How does an antibody hold a surface where greasy side chains, a pair of neighbouring acids and exposed backbone lie close together? Each calls for different chemistry, and burying a polar group without a partner can cost more than the added contact earns. Here that surface belongs to Immunity protein 26 from Pasteurellaceae.

Target sequence: MKKIQFKEGDLFFINDIKVGKKVFSFENKYRLGKLIYISSLFKDMIGFIPSEDTFNTIPENLNEIKFLENVIYTGNSELKNSNWKIIGYQNITNNEITLTKRRVANAIMIKDDEIRICTDDDYKKYKNQGIAGLAAVHYLLTNI

Starting antibody Fv: VH: EVQLVESGGGLVQPGGSLRLSCAASEFTISNKDMSWVRQAPGKGLEWVSVIDDDGSTYYADSVKGRFTISRDSSKNTLYLQMNSLRAEDTAVYYCARLLNGIGFVYWGQGTLVTVSS VL: DIQMTQPPSPLFASVGDRVTITCRASQSISDYLAWYQQKPGKAPKLLIYKTGGLMSGVPSRFSGSGSETEFTLTISSLQPDDFATYYCQQLYNAPYTFGQGTKVEIK

The two are predicted to dock like this:
């Protein structure tokens, strides 16, 4: 029995998404993901940033990949089942950590850490965190 | 791993005083909402007090004027000063970290306070 | 203060049962409701936040639903590990009051 391990900083290839018998294809315009957040607080939740460019196949030089700054929060199932294959690693920068700044309920959080209670301005600026299901992840990635 | 460790519980006579401590590890309490929650033997959970991220304090009506929540950032420790203790204050006292709108995400093991003649 | 009401304890059930525990608020709390599990001699454990969000380590057989004043915790197929006391708590306004608890016991 093989147990799939992944860690913050892992780069992965975002393959076509399968939900039951439905396939949500990226039609040979695949993005890489950089795993910048694995929650130890919320069940199975991860945050990743997608590559700026799309690729037909896994690129040869992972060092030149630029990533977007919009974090997608979703479940970890595609990493667990190796459909999103780990292909490399990059250190996470302090700027990338701060990209996880978001509203969860009445708190402003970075990763799993509450940094303050929401002010009135925070409620206007930050929508409550959404956790994207797999179909929503496909929609988000195809409408960048 | 986040840990909250309470201490200072014990047997005290009615009208007496007791100070509970809660040492935190793996996070800094100085800008977090921290609470005391108690549970009388065989009874349910009762919120007691909170100190919020800016240092403002709030209390349940049953303890107002008798209990004081505070913290010492240099020791990363939360306190509950309990004065004028009554038999109905007998409970296990838990230290807990509140995430606003989410709930109490980390709890200590609890410390027993018994108020009895 | 917002009062939280849970059904009388205990609630008797057998392994494999679908168990539903209700919680009613004395006024609207939107969806600011949490559920806790507590076993004897242990601190409570947060299971569910914001009515239906699961905390890490919580089995998927647990779910929550409801809004405003009426909320439910559901265990889809009760397991031996699930015999415990369950508390709801509102996080809408301080004081953040708890329900009285509902103890799930073996039938």
């Amino acid at each position: 029995m093989k147990k799939i391990q992944f860690k913050e900083g892992d780069l992965f290839f975002i393959n076509d998404i399968k939900v039951g018998k439905k396939v949500f294809s990226f039609e040979n315009k695949y993005r890489l993901g950089k795993l910048i957040y694995i929650s130890s607080l919320f069940k199975d939740m991860i945050g990743f940033i997608p590559s700026e460019d799309t690729f037909n196949t896994i690129p040869e030089n992972l060092n030149e990949i630029k990533f977007l700054e919009n974090v997608i929060y979703t479940g970890n199932s595609e990493l667990k089942n190796s459909n999103w294959k780990i292909i490399g690693y990059q250190n996470i920068t302090n700027n990338e950590i701060t990209l996880t700044k978001r509203r969860v309920a009445n708190a402003i959080m970075i990763k799993d850490d509450e940094i303050r209670i929401c002010t009135d301005d925070d409620y206007k600026k930050y929508k409550n965190q959404g956790i994207a299901g797999l179909a929503a992840v496909h929609y988000l990635l195809t409408n960048i | 791993e986040v840990q909250l460790v309470e201490s200072g519980g014990g047997l005290v006579q009615p009208g007496g005083s007791l100070r509970l401590s809660c040492a935190a590890s793996e996070f800094t309490i100085s800008n977090k909402d921290m609470s005391w929650v108690r549970q009388a033997p065989g009874k349910g959970l009762e919120w007691v007090s909170v100190i919020d991220d800016d240092g403002s304090t709030y209390y349940a009506d049953s303890v107002k004027g008798r209990f004081t929540i505070s913290r010492d950032s240099s020791k990363n420790t939360l306190y509950l000063q309990m004065n004028s203790l009554r038999a109905e204050d007998t409970a296990v006292y838990y230290c807990a970290r509140l995430l606003n709108g989410i709930g109490f995400v980390y709890w200590g093991q609890g410390t027993l306070v018994t108020v009895s003649s | 203060d917002i009062q939280m009401t849970q059904p009388p304890s205990p609630l008797f059930a057998s392994v494999g049962d679908r168990v539903t525990i209700t919680c009613r608020a004395s006024q609207s709390i939107s969806d600011y409701l949490a559920w806790y599990q507590q076993k004897p001699g242990k601190a409570p454990k947060l299971l569910i936040y914001k009515t239906g969000g699961l905390m890490s380590g919580v089995p998927s057989r647990f779910s929550g639903s409801g809004s405003e004043t009426e909320f439910t915790l559901t265990i889809s197929s009760l397991q031996p590990d699930d015999f415990a006391t369950y508390y709801c708590q509102q996080l809408y306004n301080a004081p953040y009051t708890f329900g009285q608890g509902t103890k799930v016991e073996i039938k």

Residues are numbered sequentially along each chain, without an antibody numbering scheme. Nothing here has been assayed: all structures and effects on binding are a model's predictions.

## Two tyrosines

Heavy-chain Ile102 rests against target Phe42 and Val104, while light-chain Leu54 lies along target Lys43, their backbones hydrogen-bonded. What comes of heavy-chain p.Ile102Tyr + light-chain p.Leu54Tyr?

The mutant ranks far below the starting design, which stays the running best. It has no reliable docked structure to inspect. Crowding by a larger ring is plausible, but neither substitution can be singled out.

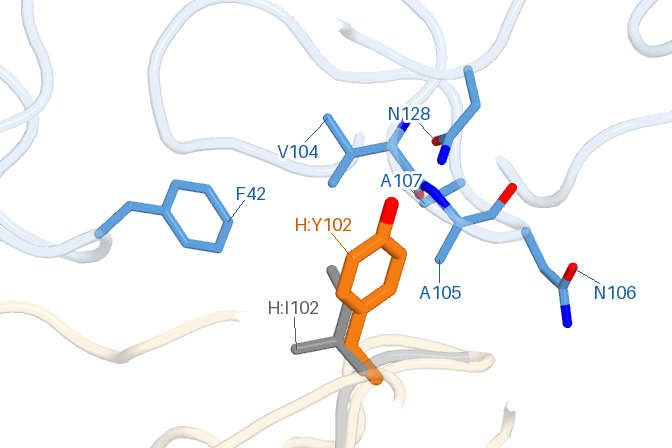
Heavy-chain p.Ile102Tyr overlaid on the earlier pose near target Phe42 and Val104, with the old side chain gray, the new one orange and target residues blue. Throughout, dashed lines are the polar contacts of just the one model drawn; the text counts only contacts that most of the models share.

## Trading an acid and a ring

Heavy-chain Asp53 touches target Ile117 and hydrogen-bonds to its backbone; light-chain Tyr32 touches and hydrogen-bonds to target Asn106. How does heavy-chain p.Asp53Tyr + light-chain p.Tyr32Glu fare?

Predicted affinity is far lower, and the model cannot place the antibody with confidence. Disturbing two hydrogen-bonding sites together may be too much.

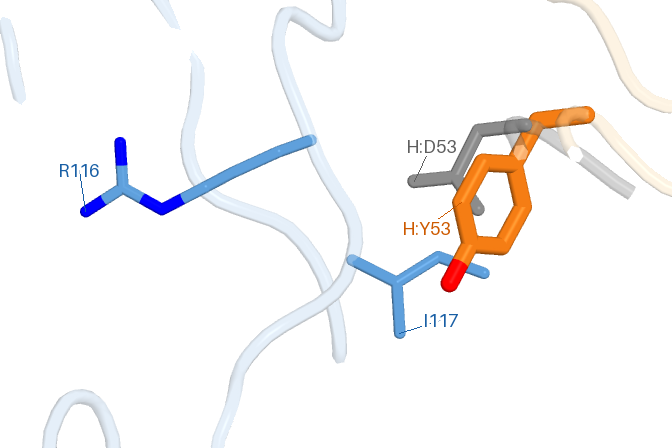
Heavy-chain p.Asp53Tyr beside target Arg116 and Ile117.

## Around target Asn106

Heavy-chain Asn100 hydrogen-bonds to target Asn106 and Glu114 and touches Ile117. Heavy-chain Gly101 grazes target Ala105 and Asn106, the latter also contacted by light-chain Tyr32. What about heavy-chain p.Asn100Ser + p.Gly101Thr + light-chain p.Tyr32Phe?

The combination is predicted to be very harmful, and again no dependable pose emerges. A shorter side chain, a stiffer backbone or the missing hydroxyl could each contribute.

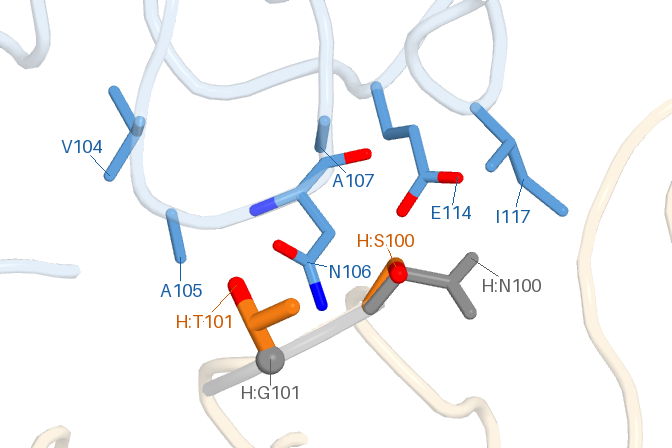
Heavy-chain p.Asn100Ser + p.Gly101Thr overlaid on the earlier pose near target Ala105, Asn106 and Glu114.

## Moving a branch

Heavy-chain Leu99, in CDR-H3, leans on target Glu114. Can an isomer, heavy-chain p.Leu99Ile, make a difference?

It ranks far higher and becomes the running best. Isoleucine keeps the Glu114 contact and also reaches target Met109. Elsewhere, heavy-chain Lys32 gains a salt bridge to target Asp113, while heavy-chain Asp53 stops packing against target Ile117. Branching nearer the backbone may seat the loop better.

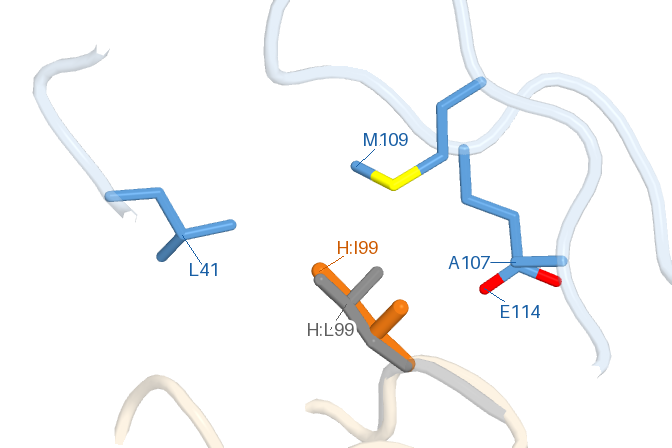
Heavy-chain p.Leu99Ile with target Leu41, Ala107, Met109 and Glu114.

## An isomer in CDR-L3

Light-chain Leu91 only brushes target Asn106. What does the same exchange, light-chain p.Leu91Ile, do here?

Predicted affinity drops sharply. The isoleucine makes no lasting target contact. Heavy-chain Asp53 regains its packing on target Ile117, but heavy-chain Lys32 loses its salt bridge and heavy-chain Asn100 its backbone hydrogen bond to target Glu114. Leucine may therefore help indirectly, by supporting the neighbouring loops.

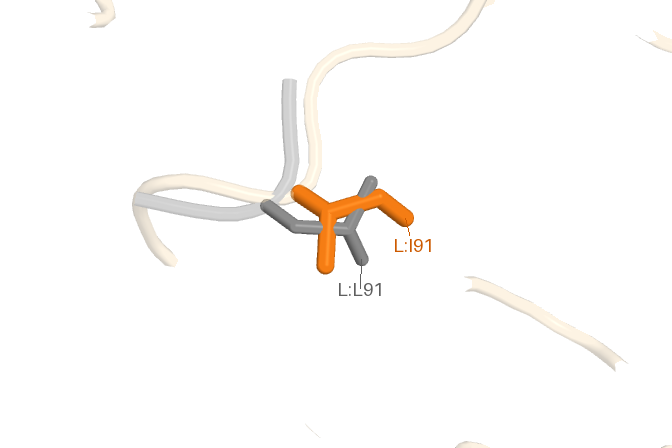
Light-chain p.Leu91Ile, with no target residue near enough to draw.

## Over target Ala105

Light-chain Tyr32 now covers target Ala105 and Asn106, hydrogen-bonding to the latter, and light-chain Lys50 also lies against Ala105. How does light-chain p.Tyr32Gln + p.Lys50Val compare?

It ranks far lower than the running best. Glutamine preserves the hydrogen bond but loses the ring's packing, and valine hardly reaches Ala105. This patch seems to need covering as well as a polar partner.

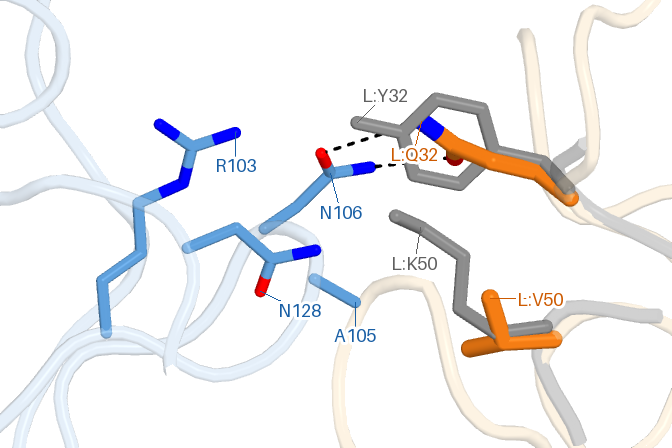
Light-chain p.Tyr32Gln + p.Lys50Val near target Ala105 and Asn106.

## Two aspartates

Heavy-chain Asp33 sits near target Glu114, which shares its charge, and heavy-chain Asp53 now just skims target Arg116 and Ile117. What follows from heavy-chain p.Asp33Ser + p.Asp53Leu?

The pair is predicted to be very helpful, giving a new running best. Serine makes no stable target contact, leucine lies along target Glu114 through Ile117, and heavy-chain Asp52 now meets Ile117. Relief of repulsion and added packing are both plausible causes.

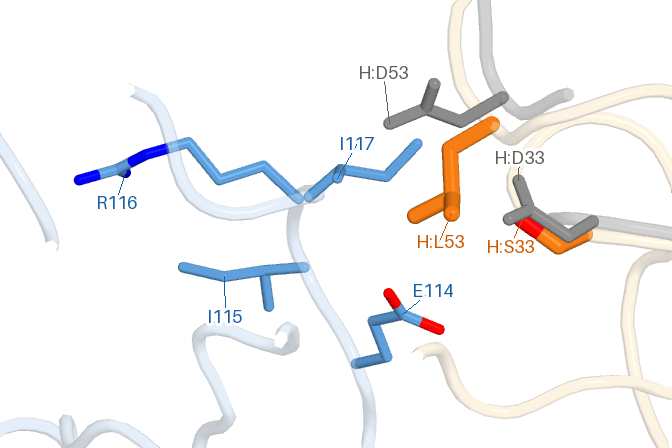
Heavy-chain p.Asp33Ser + p.Asp53Leu beside target Glu114, Ile115, Arg116 and Ile117.

## An indole in CDR-L2

Light-chain Met55 nestles against target Leu41 and Phe42. How does this hydrophobic patch take light-chain p.Met55Trp?

The mutant ranks much lower. Tryptophan touches the same residues, and light-chain Ser56 even gains a hydrogen bond to the backbone of target Ser40, so the contacts do not explain the result. Perhaps flexible methionine fits where a rigid ring strains.

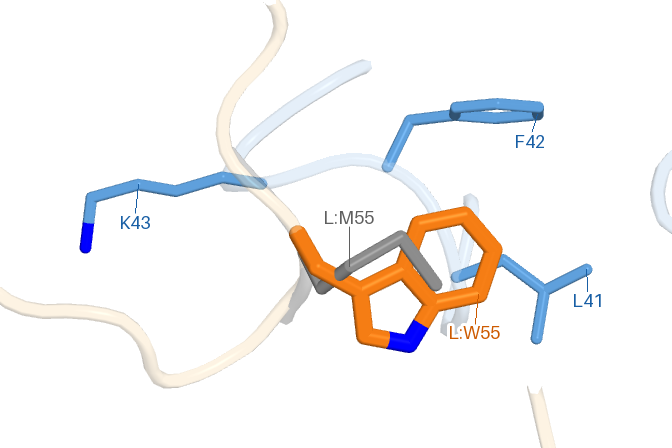
Light-chain p.Met55Trp with target Leu41, Phe42 and Lys43.

## Along the target loop

Light-chain Leu54 and Ser56 lie against target Lys43 and Leu41 respectively, pairing backbone to backbone. What is the effect of light-chain p.Leu54Phe + p.Ser56Ile?

It is predicted to be harmless, with no clear gain, so the running best stands. Both backbone bonds persist, and isoleucine adds contact with target Ser40. These positions probably work mainly through their backbones.

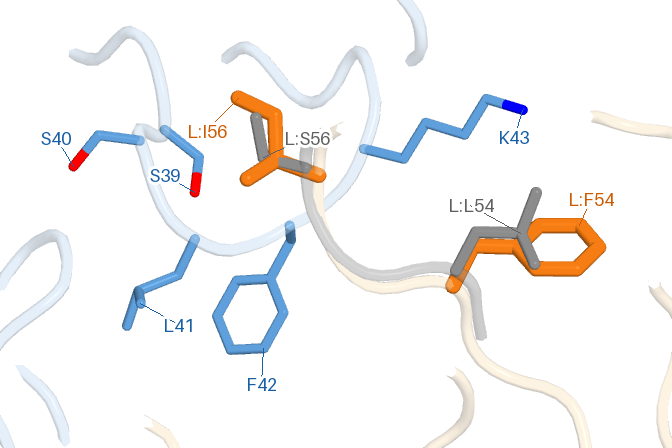
Light-chain p.Leu54Phe + p.Ser56Ile along target Ser40 to Lys43.

## Around target Ile117

Heavy-chain Asp52, Leu53 and Asn100 all touch target Ile117. Leu53 also spans target Glu114 to Arg116, and Asn100 hydrogen-bonds to target Asn106 and Glu114. Where does heavy-chain p.Asp52Asn + p.Leu53Asp + p.Asn100Gln land?

Predicted affinity is higher, and this becomes the running best. Asn52 still touches Ile117, and the restored Asp53 hydrogen-bonds to that residue's backbone. Gln100 keeps the backbone bond to Asn106 but releases Glu114, which now forms a salt bridge with heavy-chain Arg97 and a backbone hydrogen bond with heavy-chain Lys32. Better charge pairing may outweigh the packing lost, including that on target Met109 and Ala105, though no substitution is isolated.

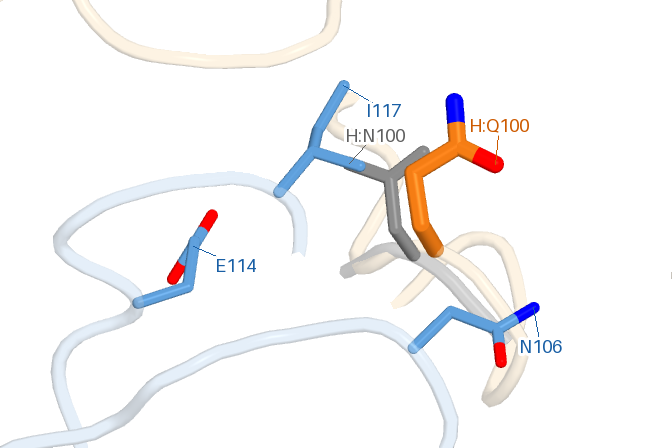
Heavy-chain p.Asn100Gln with target Asn106, Glu114 and Ile117.

## Around target Phe42

Heavy-chain Ile102 contacts target Phe42, Val104 and Ala105; heavy-chain Tyr106 grazes target Leu41; light-chain Tyr49 presses on Phe42. What happens with heavy-chain p.Ile102Tyr + p.Tyr106Arg + light-chain p.Tyr49Arg?

The mutant ranks far lower, with no trustworthy pose. Charges beside a hydrophobic patch may be costly. Tyrosine at heavy-chain position 102 has again accompanied a lost pose, though it is never tested alone.

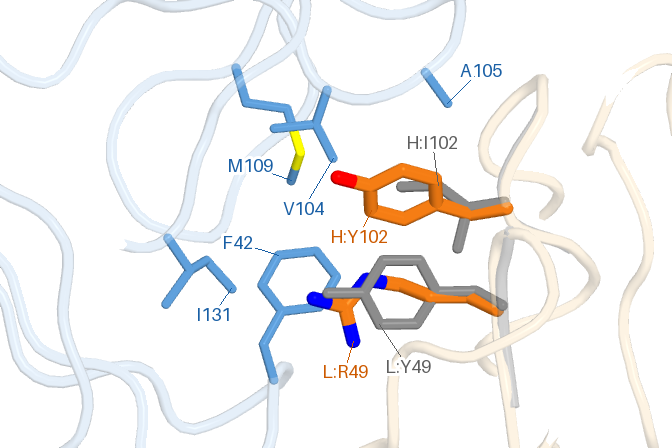
Heavy-chain p.Ile102Tyr + light-chain p.Tyr49Arg overlaid on the earlier pose near target Phe42, Val104 and Met109.

## Polar to aliphatic

Heavy-chain Arg97 forms salt bridges with target Asp113 and Glu114, and light-chain Ser56 hydrogen-bonds to the backbones of target Ser40 and Leu41. How does heavy-chain p.Arg97Leu + light-chain p.Ser56Ile rank?

Lower than the running best. Leu97 makes no lasting target contact, while Ile56 spreads over target Ser40, Leu41 and Phe42. Since that isoleucine appeared earlier in a neutral mutant, the lost salt bridges are the likelier cause.

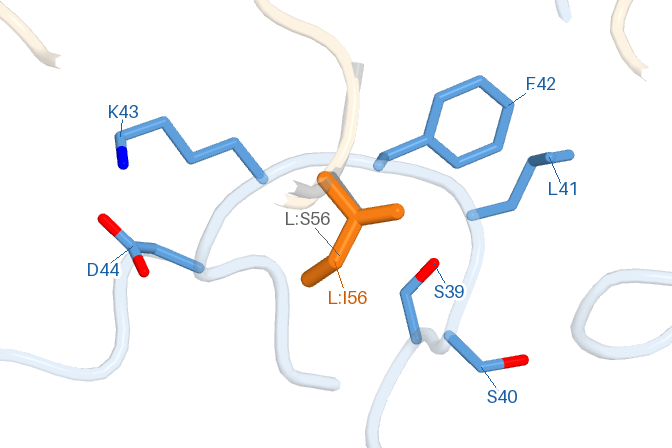
Light-chain p.Ser56Ile near target Ser40, Leu41 and Phe42.

## Removing a side chain

Light-chain Ser56 touches target Leu41 in addition to making those hydrogen bonds. What does light-chain p.Ser56Gly change?

Predicted affinity is about the same, and the running best is kept. Glycine retains only the backbone pairing with Leu41, supporting the idea that this side chain matters little.

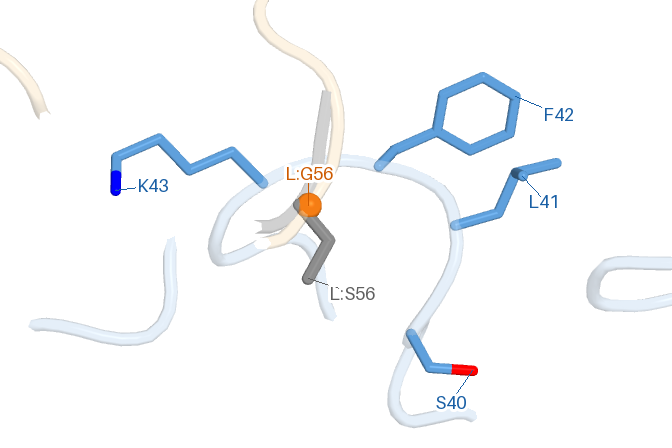
Light-chain p.Ser56Gly beside target Ser40 to Lys43.

## One larger, one smaller

Heavy-chain Ser33 scarcely reaches target Ile117, and heavy-chain Ile99 rests on target Glu114. What results from heavy-chain p.Ser33Leu + p.Ile99Val?

The pair is predicted to be harmful. Leucine now contacts Ile117 and valine still meets Glu114, but light-chain Met55 loses touch with target Phe42. Extra bulk at one site or a missing carbon at the other may shift the fit; the contacts do not settle which.

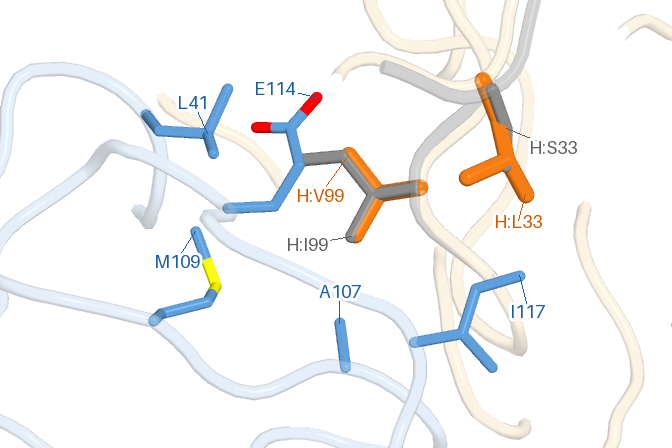
Heavy-chain p.Ser33Leu + p.Ile99Val near target Met109, Glu114 and Ile117.

## Exchanging bases

Heavy-chain Arg97 pairs with both target Asp113 and Glu114. How does heavy-chain p.Arg97Lys compare?

It ranks about level, leaving the running best in place. Lysine bridges only to Glu114, and light-chain Ser56 loses its bond to target Ser40. A positive charge here seems more important than which residue supplies it.

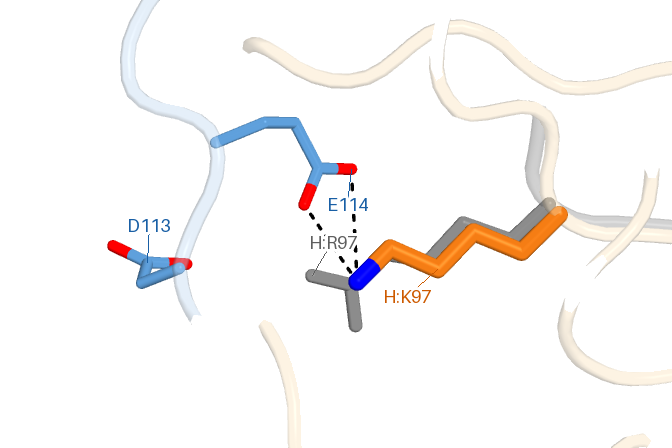
Heavy-chain p.Arg97Lys with target Asp113 and Glu114.

## What the target wants

The best design overall carries heavy-chain p.Asp33Ser + p.Asp52Asn + p.Leu99Ile + p.Asn100Gln, with heavy-chain Asp53 restored and the light chain unchanged. It ranks far above the start, and its predicted interface is confident.

Final design: VH: EVQLVESGGGLVQPGGSLRLSCAASEFTISNKSMSWVRQAPGKGLEWVSVINDDGSTYYADSVKGRFTISRDSSKNTLYLQMNSLRAEDTAVYYCARLIQGIGFVYWGQGTLVTVSS VL: DIQMTQPPSPLFASVGDRVTITCRASQSISDYLAWYQQKPGKAPKLLIYKTGGLMSGVPSRFSGSGSETEFTLTISSLQPDDFATYYCQQLYNAPYTFGQGTKVEIK

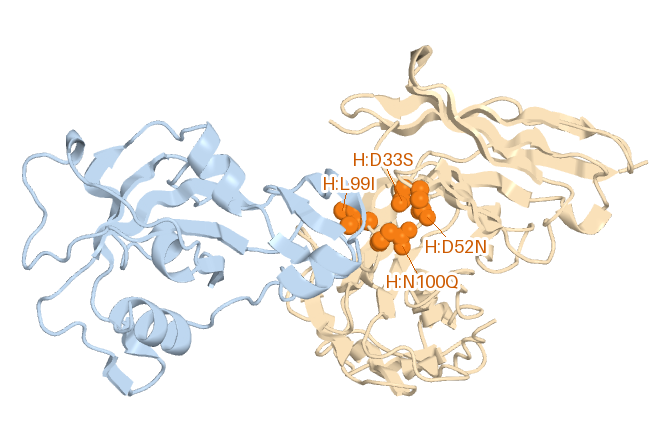
The final complex, with the target pale blue, the binder pale orange and side chains that differ from the start as orange spheres.

Facing target Asp113 and Glu114, the predictions favor positive charge at heavy-chain positions 32 and 97, isoleucine at 99 and, less certainly, a small neutral residue at 33. Heavy-chain Asn52, Asp53 and Gln100 together suit the surroundings of target Ile117.

Around target Leu41, Phe42 and Val104, they favor keeping the hydrophobic fit of heavy-chain Ile102 and Val105 and light-chain Tyr49 and Met55. Light-chain Tyr32 and Lys50 cover target Asn106 and Ala105, with light-chain Leu91 best left alone. Light-chain positions 54 and 56 supply backbone hydrogen bonds and allow some side-chain variety.

The predictions argue against tryptophan at light-chain 55 and, from combined substitutions, against tyrosine at heavy-chain 102, charges beside target Phe42, uncovering target Ala105, and removing the positive charge at heavy-chain 97.